# A nanobody interface with a Methylobacterium response regulator

The starting design is a 121-residue nanobody that lies against a helical face of its target, a response regulator from Methylobacterium (possibly a single domain of it). All structures and all effects on binding described here are computed, not measured.

Target sequence: MTGRVDEPVGHPFGFVLSEDEDQRERICRSLSSEGFDVLAFLDVGSAQAWLDEETPEVAIVDGAAGSGFEIVAEIIEARGVRMMSIA

Starting nanobody: QVQLVESGGGLVQAGGSLRLSCAASGRTSGILAAGWFRQAPGKEREFVAVVRWSSGSTDYAHSVKGRFTISRDNAKNTVYLQMNSLKPEDTAVYYCAVVAVPDPNYAKLYWGQGTQVTVSS

Predicted complex (target, then binder):
């Protein structure tokens, strides 16, 4: 066995939180094409459950006013994760 | 590491008011945001209101905007929900939620045990 011992064997996580199914699917496709293992959520509870165990490499939190998704964004930003914007 | 205790729930007639409190204790030096969620029987927990701790900026679910007011007291590590013009559809267990950093570099969401609000018609 002569290969590199430290070669990456997994993909970085991409985190998506959005209530809009079409937007969520588009974001997931985009992040997957960039090489991320994408985890997509539509509510605070499921997003928080995952964040209790993992921290993503990048995140997109797509929440309209009144969604409450900023509470999840606060967690992600506080951990120093790169927040990406939806154009 | 952070304990949240809600109080102020109860039974009230439609059109009435209640004020909920949530006191945070333990390792509370790094509160970033606080909010309220609610869960009616047979339904998913839903967002009610949030306040960002440093700026004081707020957001509300559309169903409560104009009737509910979230506020906080930084000195007491306490978040409040003033609920006016209550309707039967506001009946739920109300949960306090806090984003805090009790350990360095690890922000987490903490939940209270809930307080029952019942609005009779």
């Amino acid at each position: 066995m002569t290969g590199r011992v430290d070669e990456p064997v997994g993909h970085p996580f991409g985190f998506v939180l959005s209530e809009d199914e079409d937007q969520r699917e588009r974001i997931c496709r985009s992040l997957s094409s960039e090489g991320f293992d994408v985890l997509a959520f539509l509510d605070v509870g499921s997003a928080q459950a995952w964040l209790d165990e993992e921290t993503p490499e990048v995140a997109i939190v797509d929440g309209a006013a009144g969604s409450g998704f900023e509470i999840v964004a606060e967690i992600i930003e506080a951990r120093g994760v790169r927040m990406m914007s939806i154009a | 590491q952070v304990q949240l205790v809600e109080s102020g729930g109860g039974l009230v007639q439609a059109g009435g008011s209640l004020r909920l409190s949530c006191a945070a204790s333990g390792r509370t030096s790094g509160i970033l945001a606080a909010g309220w969620f609610r869960q009616a029987p047979g339904k998913e927990r839903e967002f009610v209101a949030v306040v960002r701790w440093s700026s004081g900026s707020t957001d509300y679910a559309h169903s409560v905007k104009g009737r509910f007011t979230i506020s906080r007291d930084n000195a007491k590590n306490t978040v409040y929900l003033q609920m006016n013009s209550l309707k039967p559809e506001d009946t739920a267990v109300y949960y306090c939620a806090v984003v805090a950093v009790p350990d360095p570099n690890y922000a987490k969401l903490y939940w209270g045990q809930g307080t029952q609000v019942t609005v009779s018609s």

Numbering is sequential along each chain, without an antibody scheme. In the binder's framework, F37 rests on target V44 and I71, F47 covers the target's G66–G68 loop, and W111 hydrogen-bonds to target Q48. In CDR2, V50 and D59 lie by target E70, while R52 forms a salt bridge with target E74. In CDR3, V99, A107 and L109 cover the target's I71 and I75, and Y106 leans on target R79.

Each variant is built on the incumbent, the best design so far, and its edits are kept only if it takes that place. Edited positions always belong to the binder.

## CDR3 and the target's D52

In a word, the predicted effect of V101Y/K108R is neutral. Y101 reaches target A78, where valine made no steady contact, and R108 turns a glancing approach to target D52 into a salt bridge. Binder A107 meanwhile loses target I75, which may offset these additions.

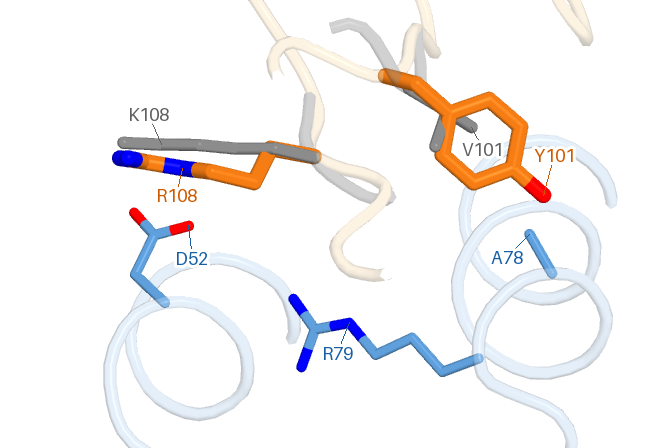
K108R and V101Y beside target D52, A78 and R79, with old side chains gray, new ones orange and target residues blue. Only one of the repeated predictions is pictured each time, with dashes for its possible hydrogen bonds; only those that persist from model to model count as bonds in the text.

With D59N/K108E, predicted binding gets far worse. N59 exchanges contacts with target A65 and G66 for a hydrogen bond to target E70, removing a like-charge pairing. E108 makes no steady contact. Repulsion from target D52 is plausible, although the two edits cannot be separated here.

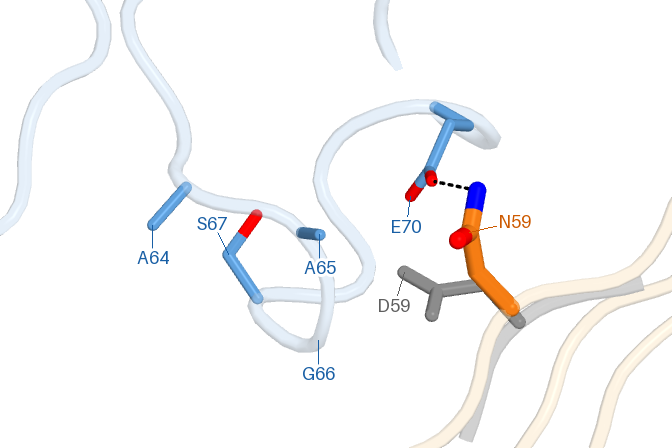
D59N beside target A64, A65, G66, S67 and E70.

The K108G variant probably binds less well, by the prediction. Lysine only grazes target D52 and I75, yet without it binder Y106 and W111 lose their hydrogen bonds to the target, and binder A107 moves from target I75 to A78. The lysine may contribute a favorable charge near D52, or glycine may loosen the loop.

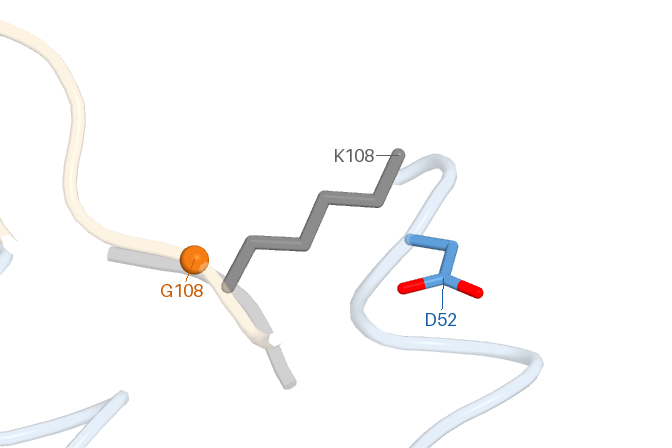
K108G beside target D52.

## CDR2 and the rim at A78 and R79

The predicted outcome of V50L is an improvement, and this variant becomes the incumbent. Both side chains rest against target E70. With no new partner in evidence, the longer leucine presumably fills the space along the glutamate's aliphatic stem more completely.

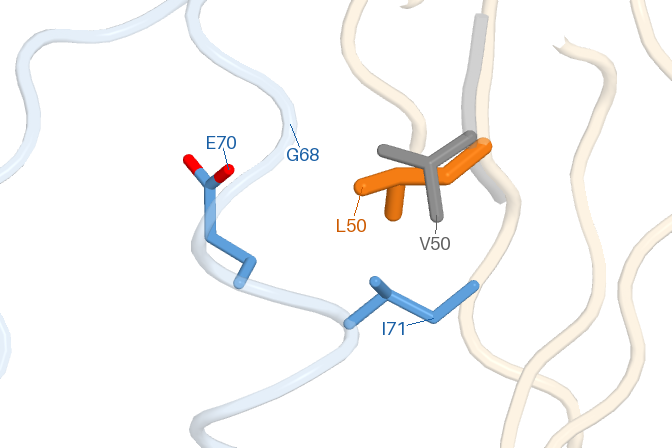
V50L beside target G68, E70 and I71.

R52Q is best summed up as a large predicted loss. Glutamine gives up the salt bridge to target E74 and finds no steady partner. The pose shifts, and binder A33, L50 and L109 lose contacts with target E74, E70 and Q48, respectively. The disturbance therefore extends well beyond the edited residue.

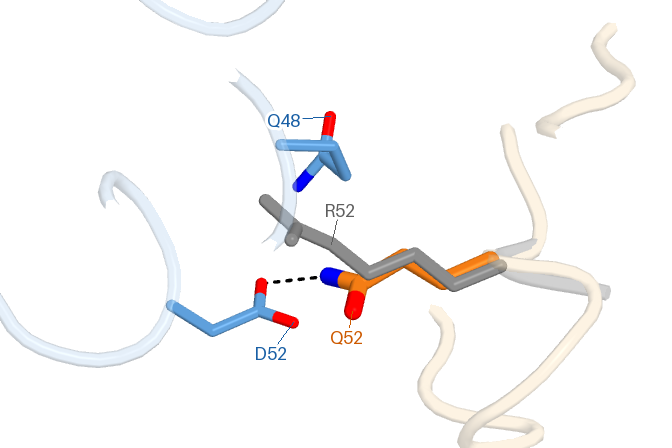
R52Q with target Q48 and D52, the old binder laid onto the new pose.

As for L32Y/Y106L, modelled binding gets better, and both edits enter the incumbent. In CDR1, Y32 settles on target A78, which leucine only brushed, while L106 keeps the contact with target R79. Binder L50 also gains target I71, and binder D59 moves from the target's loop toward E70. Better coverage of nonpolar surface may explain the gain, but neither edit is isolated.

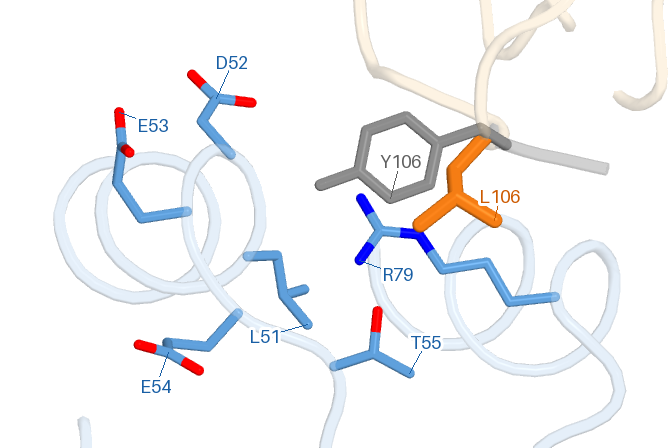
Y106L beside target L51, D52, E53, E54, T55 and R79.

The R52G variant is expected to bind about as well as the incumbent. The salt bridge to target E74 disappears, but binder D59 leaves the like-charged target E70 and regains its hydrogen bond to the target's G66 backbone. This may compensate. The bridge thus appears dispensable in this background, and its loss alone may not explain the glutamine result.

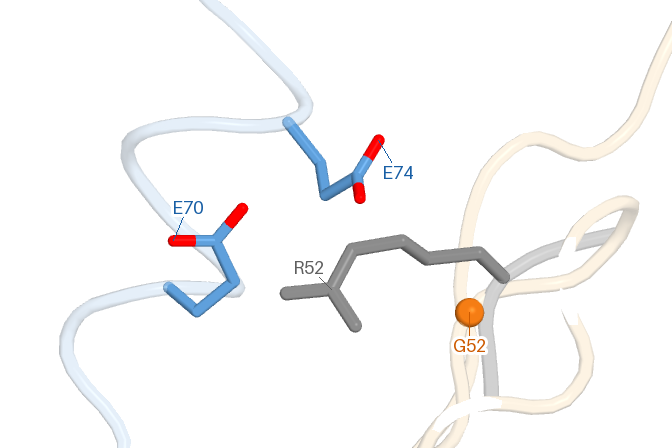
R52G beside target E70 and E74.

For L106N, the computed outcome is no change. Asparagine lies against target R79 as leucine does, suggesting that this position does not require a hydrophobic side chain.

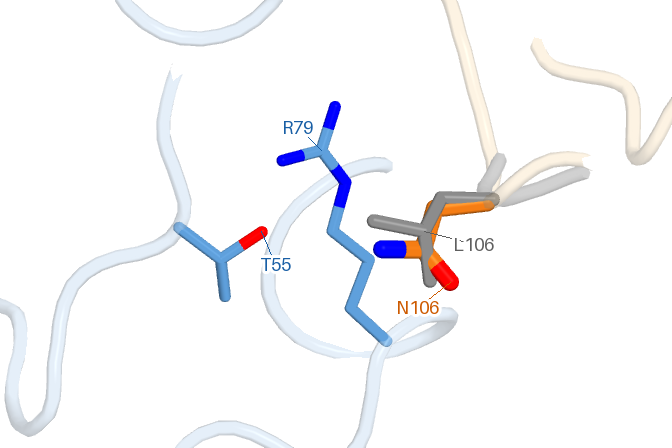
L106N beside target T55 and R79.

## The I71–I75 patch and its margins

The prediction for L50F/L109S is, in short, much worse. F50 adds target E74 to leucine's contacts. S109 still hydrogen-bonds to target Q48 but no longer reaches target I71 or I75. Uncovering these isoleucines could be costly, as could crowding by the ring at position 50.

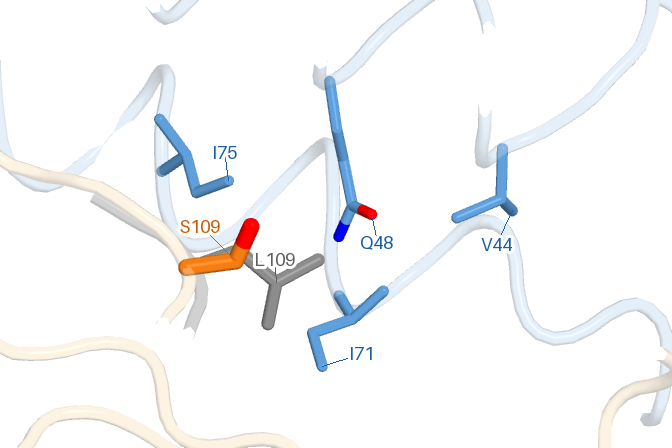
L109S beside target V44, Q48, I71 and I75.

With R52K/A107S, predicted binding stays about where it was. K52 still touches target E74 but forms its salt bridge with target E70. S107 keeps the backbone hydrogen bond to target R79 and adds a bond to the target's I75 backbone. These conservative edits seem to exchange contacts of similar worth.

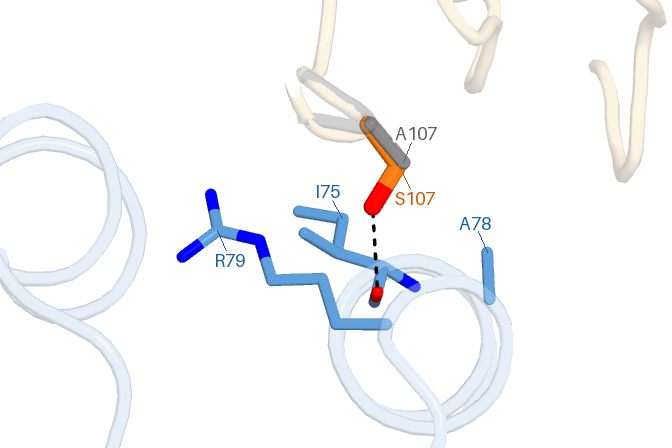
A107S beside target I75, A78 and R79.

The V101R/L106V variant is predicted to bind better and becomes the incumbent. Neither residue at position 101 touches the target steadily, and V106 meets target R79 as leucine did. The contacts do not explain the gain, though attraction to the acidic target or an effect on loop shape is conceivable.

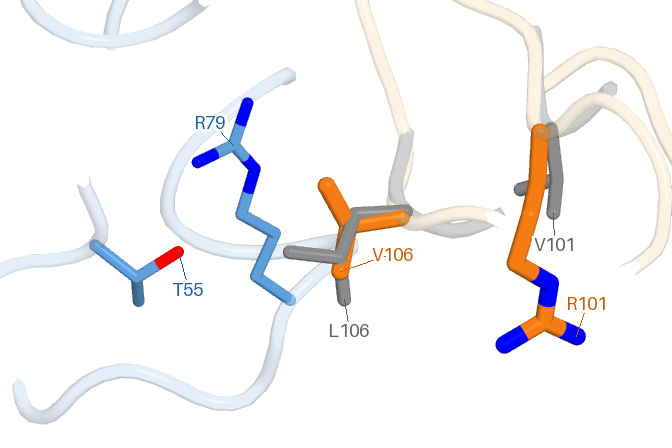
L106V and V101R with target T55 and R79.

The computed outcome of Y32L/K108P is a large loss. In the incumbent, Y32 covers target A78 and K108 skims target D52 and R79, but the variant has no reliable pose from which to read contacts. Earlier designs accommodate L32, so suspicion falls on proline, which removes a charge and constrains the CDR3 backbone, but this remains untested.

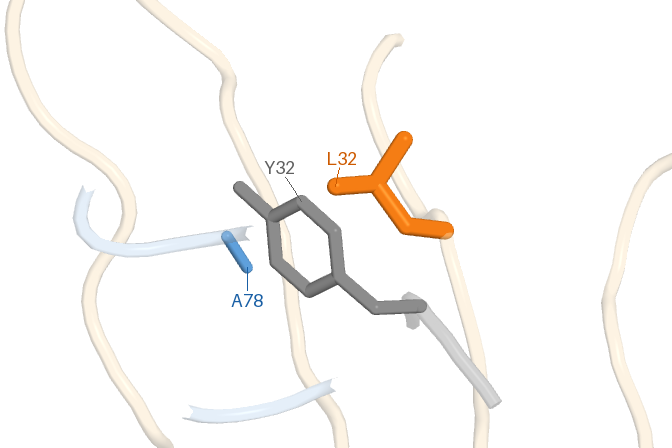
Y32L beside target A78.

R52S/A107G can be summarized as far worse in the prediction. S52 replaces the salt bridge to target E74 with a hydrogen bond. G107 keeps its backbone bond to target R79, but neighboring binder V106 loses that residue, and binder L50 loses target I71. Added flexibility in CDR3 may contribute, as may the serine.

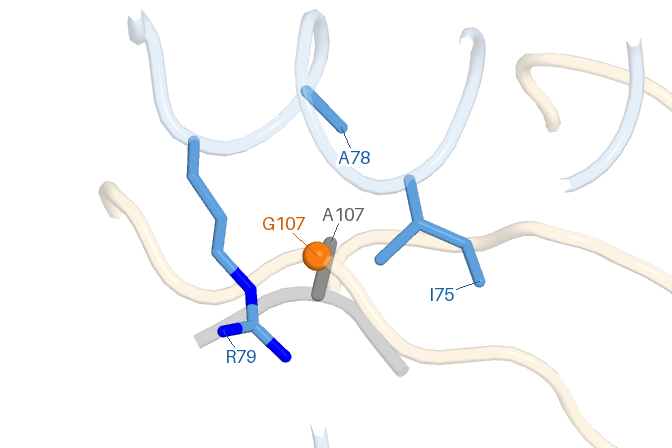
A107G beside target I75, A78 and R79.

When it comes to L50R/A97L, expected binding falls sharply, and no pose is modelled with confidence. In the incumbent, L50 lies on target E70 and I71, and A97 in CDR3 just reaches I71. Both edits add bulk near this isoleucine, and one adds a charge, so crowding or poor charge burial may be responsible.

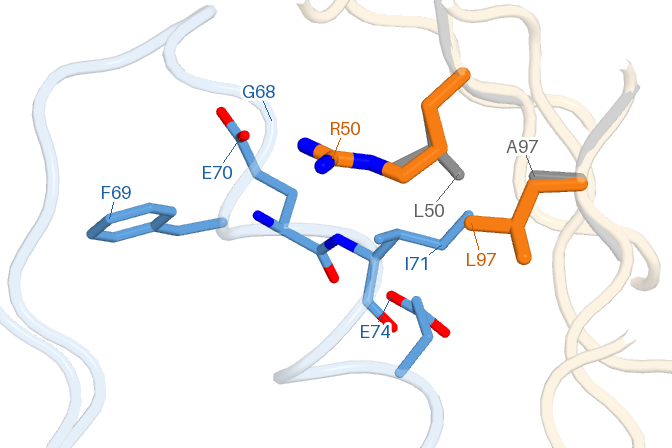
L50R and A97L with target G68, F69, E70, I71 and E74, the variant laid onto the earlier design's pose.

## The acidic pair E70 and E74 and the flanking CDR3 contacts

The Y32I/R52H variant is likely, by the prediction, to bind worse. I32 touches target E74 instead of A78, and H52 hydrogen-bonds to target E70 and E74 without a salt bridge. Binder L109 also loses target I75. The cost may lie in reduced nonpolar coverage and cannot be assigned to either edit.

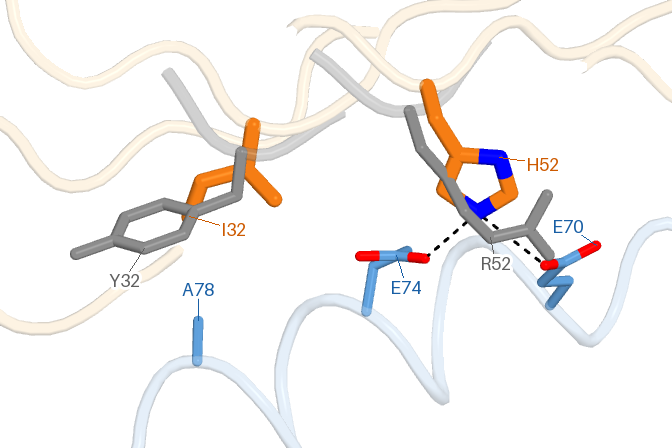
R52H and Y32I beside target E70, E74 and A78.

For A97P/V106F, the modelled outcome is a loss. P97 sits more firmly on target I71 than alanine does, and F106 retains target R79, so the contacts offer no explanation. Proline might strain the base of CDR3, or the ring might fit this loop poorly.

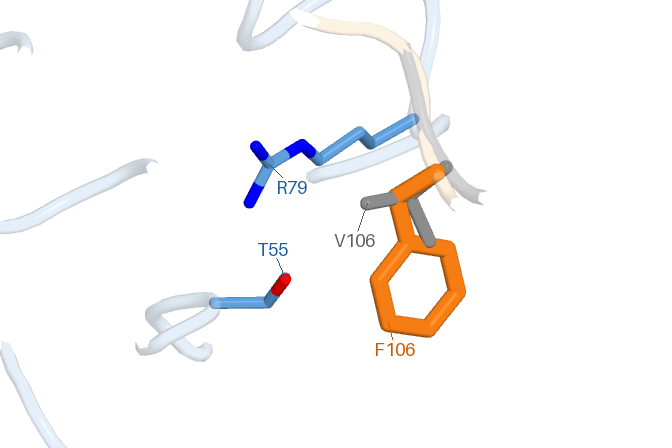
V106F beside target T55 and R79.

In a word, R52K/D59N is predicted to be neutral. K52 forms salt bridges with both target E70 and E74, while N59 sheds the like-charge pairing and only grazes target G66 and E70. The seemingly better electrostatics bring no net gain. Tolerance of N59 here hints that E108 mattered in the earlier pairing, although the backgrounds differ.

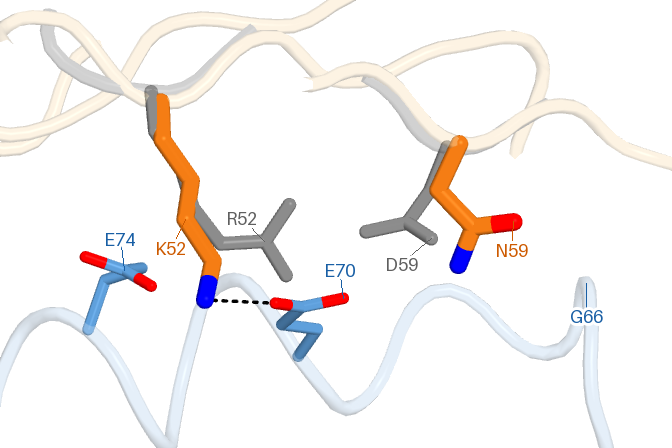
R52K and D59N beside target G66, E70 and E74.

With D59Y/L109F, predicted binding becomes much worse. Y59 stays against target E70, and binder R52 gains a salt bridge to target E77. F109 extends leucine's reach to target V44 and V72 but loses the backbone hydrogen bond to target Q48. Either ring may be too bulky for a close fit, despite the wider contact.

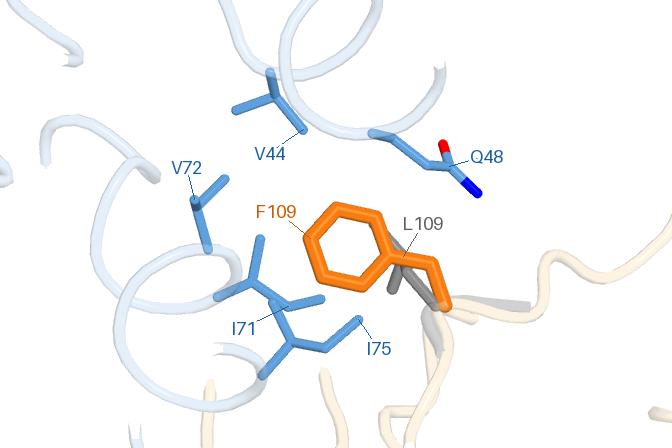
L109F beside target V44, Q48, I71, V72 and I75.

## The assembled interface

The best design overall carries L32Y/V50L/V101R/Y106V. It is predicted to bind far better than the starting nanobody, and its interface is modelled with confidence.

Final nanobody: QVQLVESGGGLVQAGGSLRLSCAASGRTSGIYAAGWFRQAPGKEREFVALVRWSSGSTDYAHSVKGRFTISRDNAKNTVYLQMNSLKPEDTAVYYCAVVARPDPNVAKLYWGQGTQVTVSS

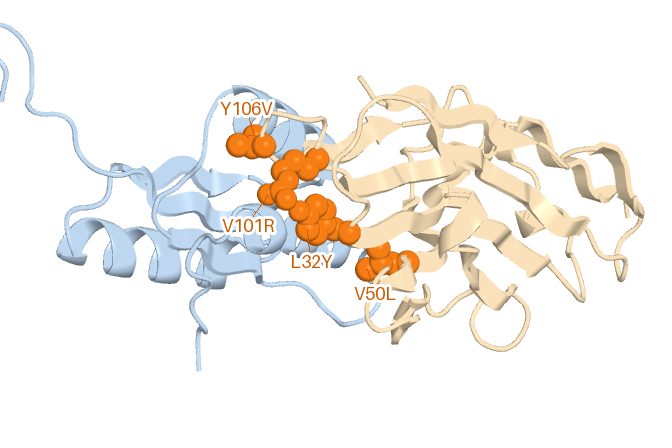
The final complex, with the target pale blue, the binder pale orange and side chains that differ from the start as orange spheres.

The predictions favor a binder that covers target I71 and I75 with moderately sized aliphatic side chains: leucine at 50, valine at 99 and leucine at 109, next to a small A97. Of the retained edits, only V50L shows its benefit in isolation. The binder's F37, F47 and W111 hold target I71, the G66–G68 loop and Q48, though they are never varied.

At the rim, the favored design places tyrosine at 32 over target A78, and alanine at 107 with a backbone bond to target R79, where serine also appears acceptable. Position 106 accepts leucine, asparagine or valine, and R101 has no evident partner. Arginine or lysine suits position 52, facing target E70 and E74, although glycine is tolerated. The same basic residues suit position 108, near target D52.

The predictions argue most directly against glutamine at 52 and glycine at 108. On the weaker evidence of paired edits, they also discourage glutamate or proline at 108, glycine at 107, serine or histidine at 52, serine at 109, replacing A97, and bulkier residues at 50, 59 or 109. Additional contacts alone do not reliably improve predicted binding to this surface.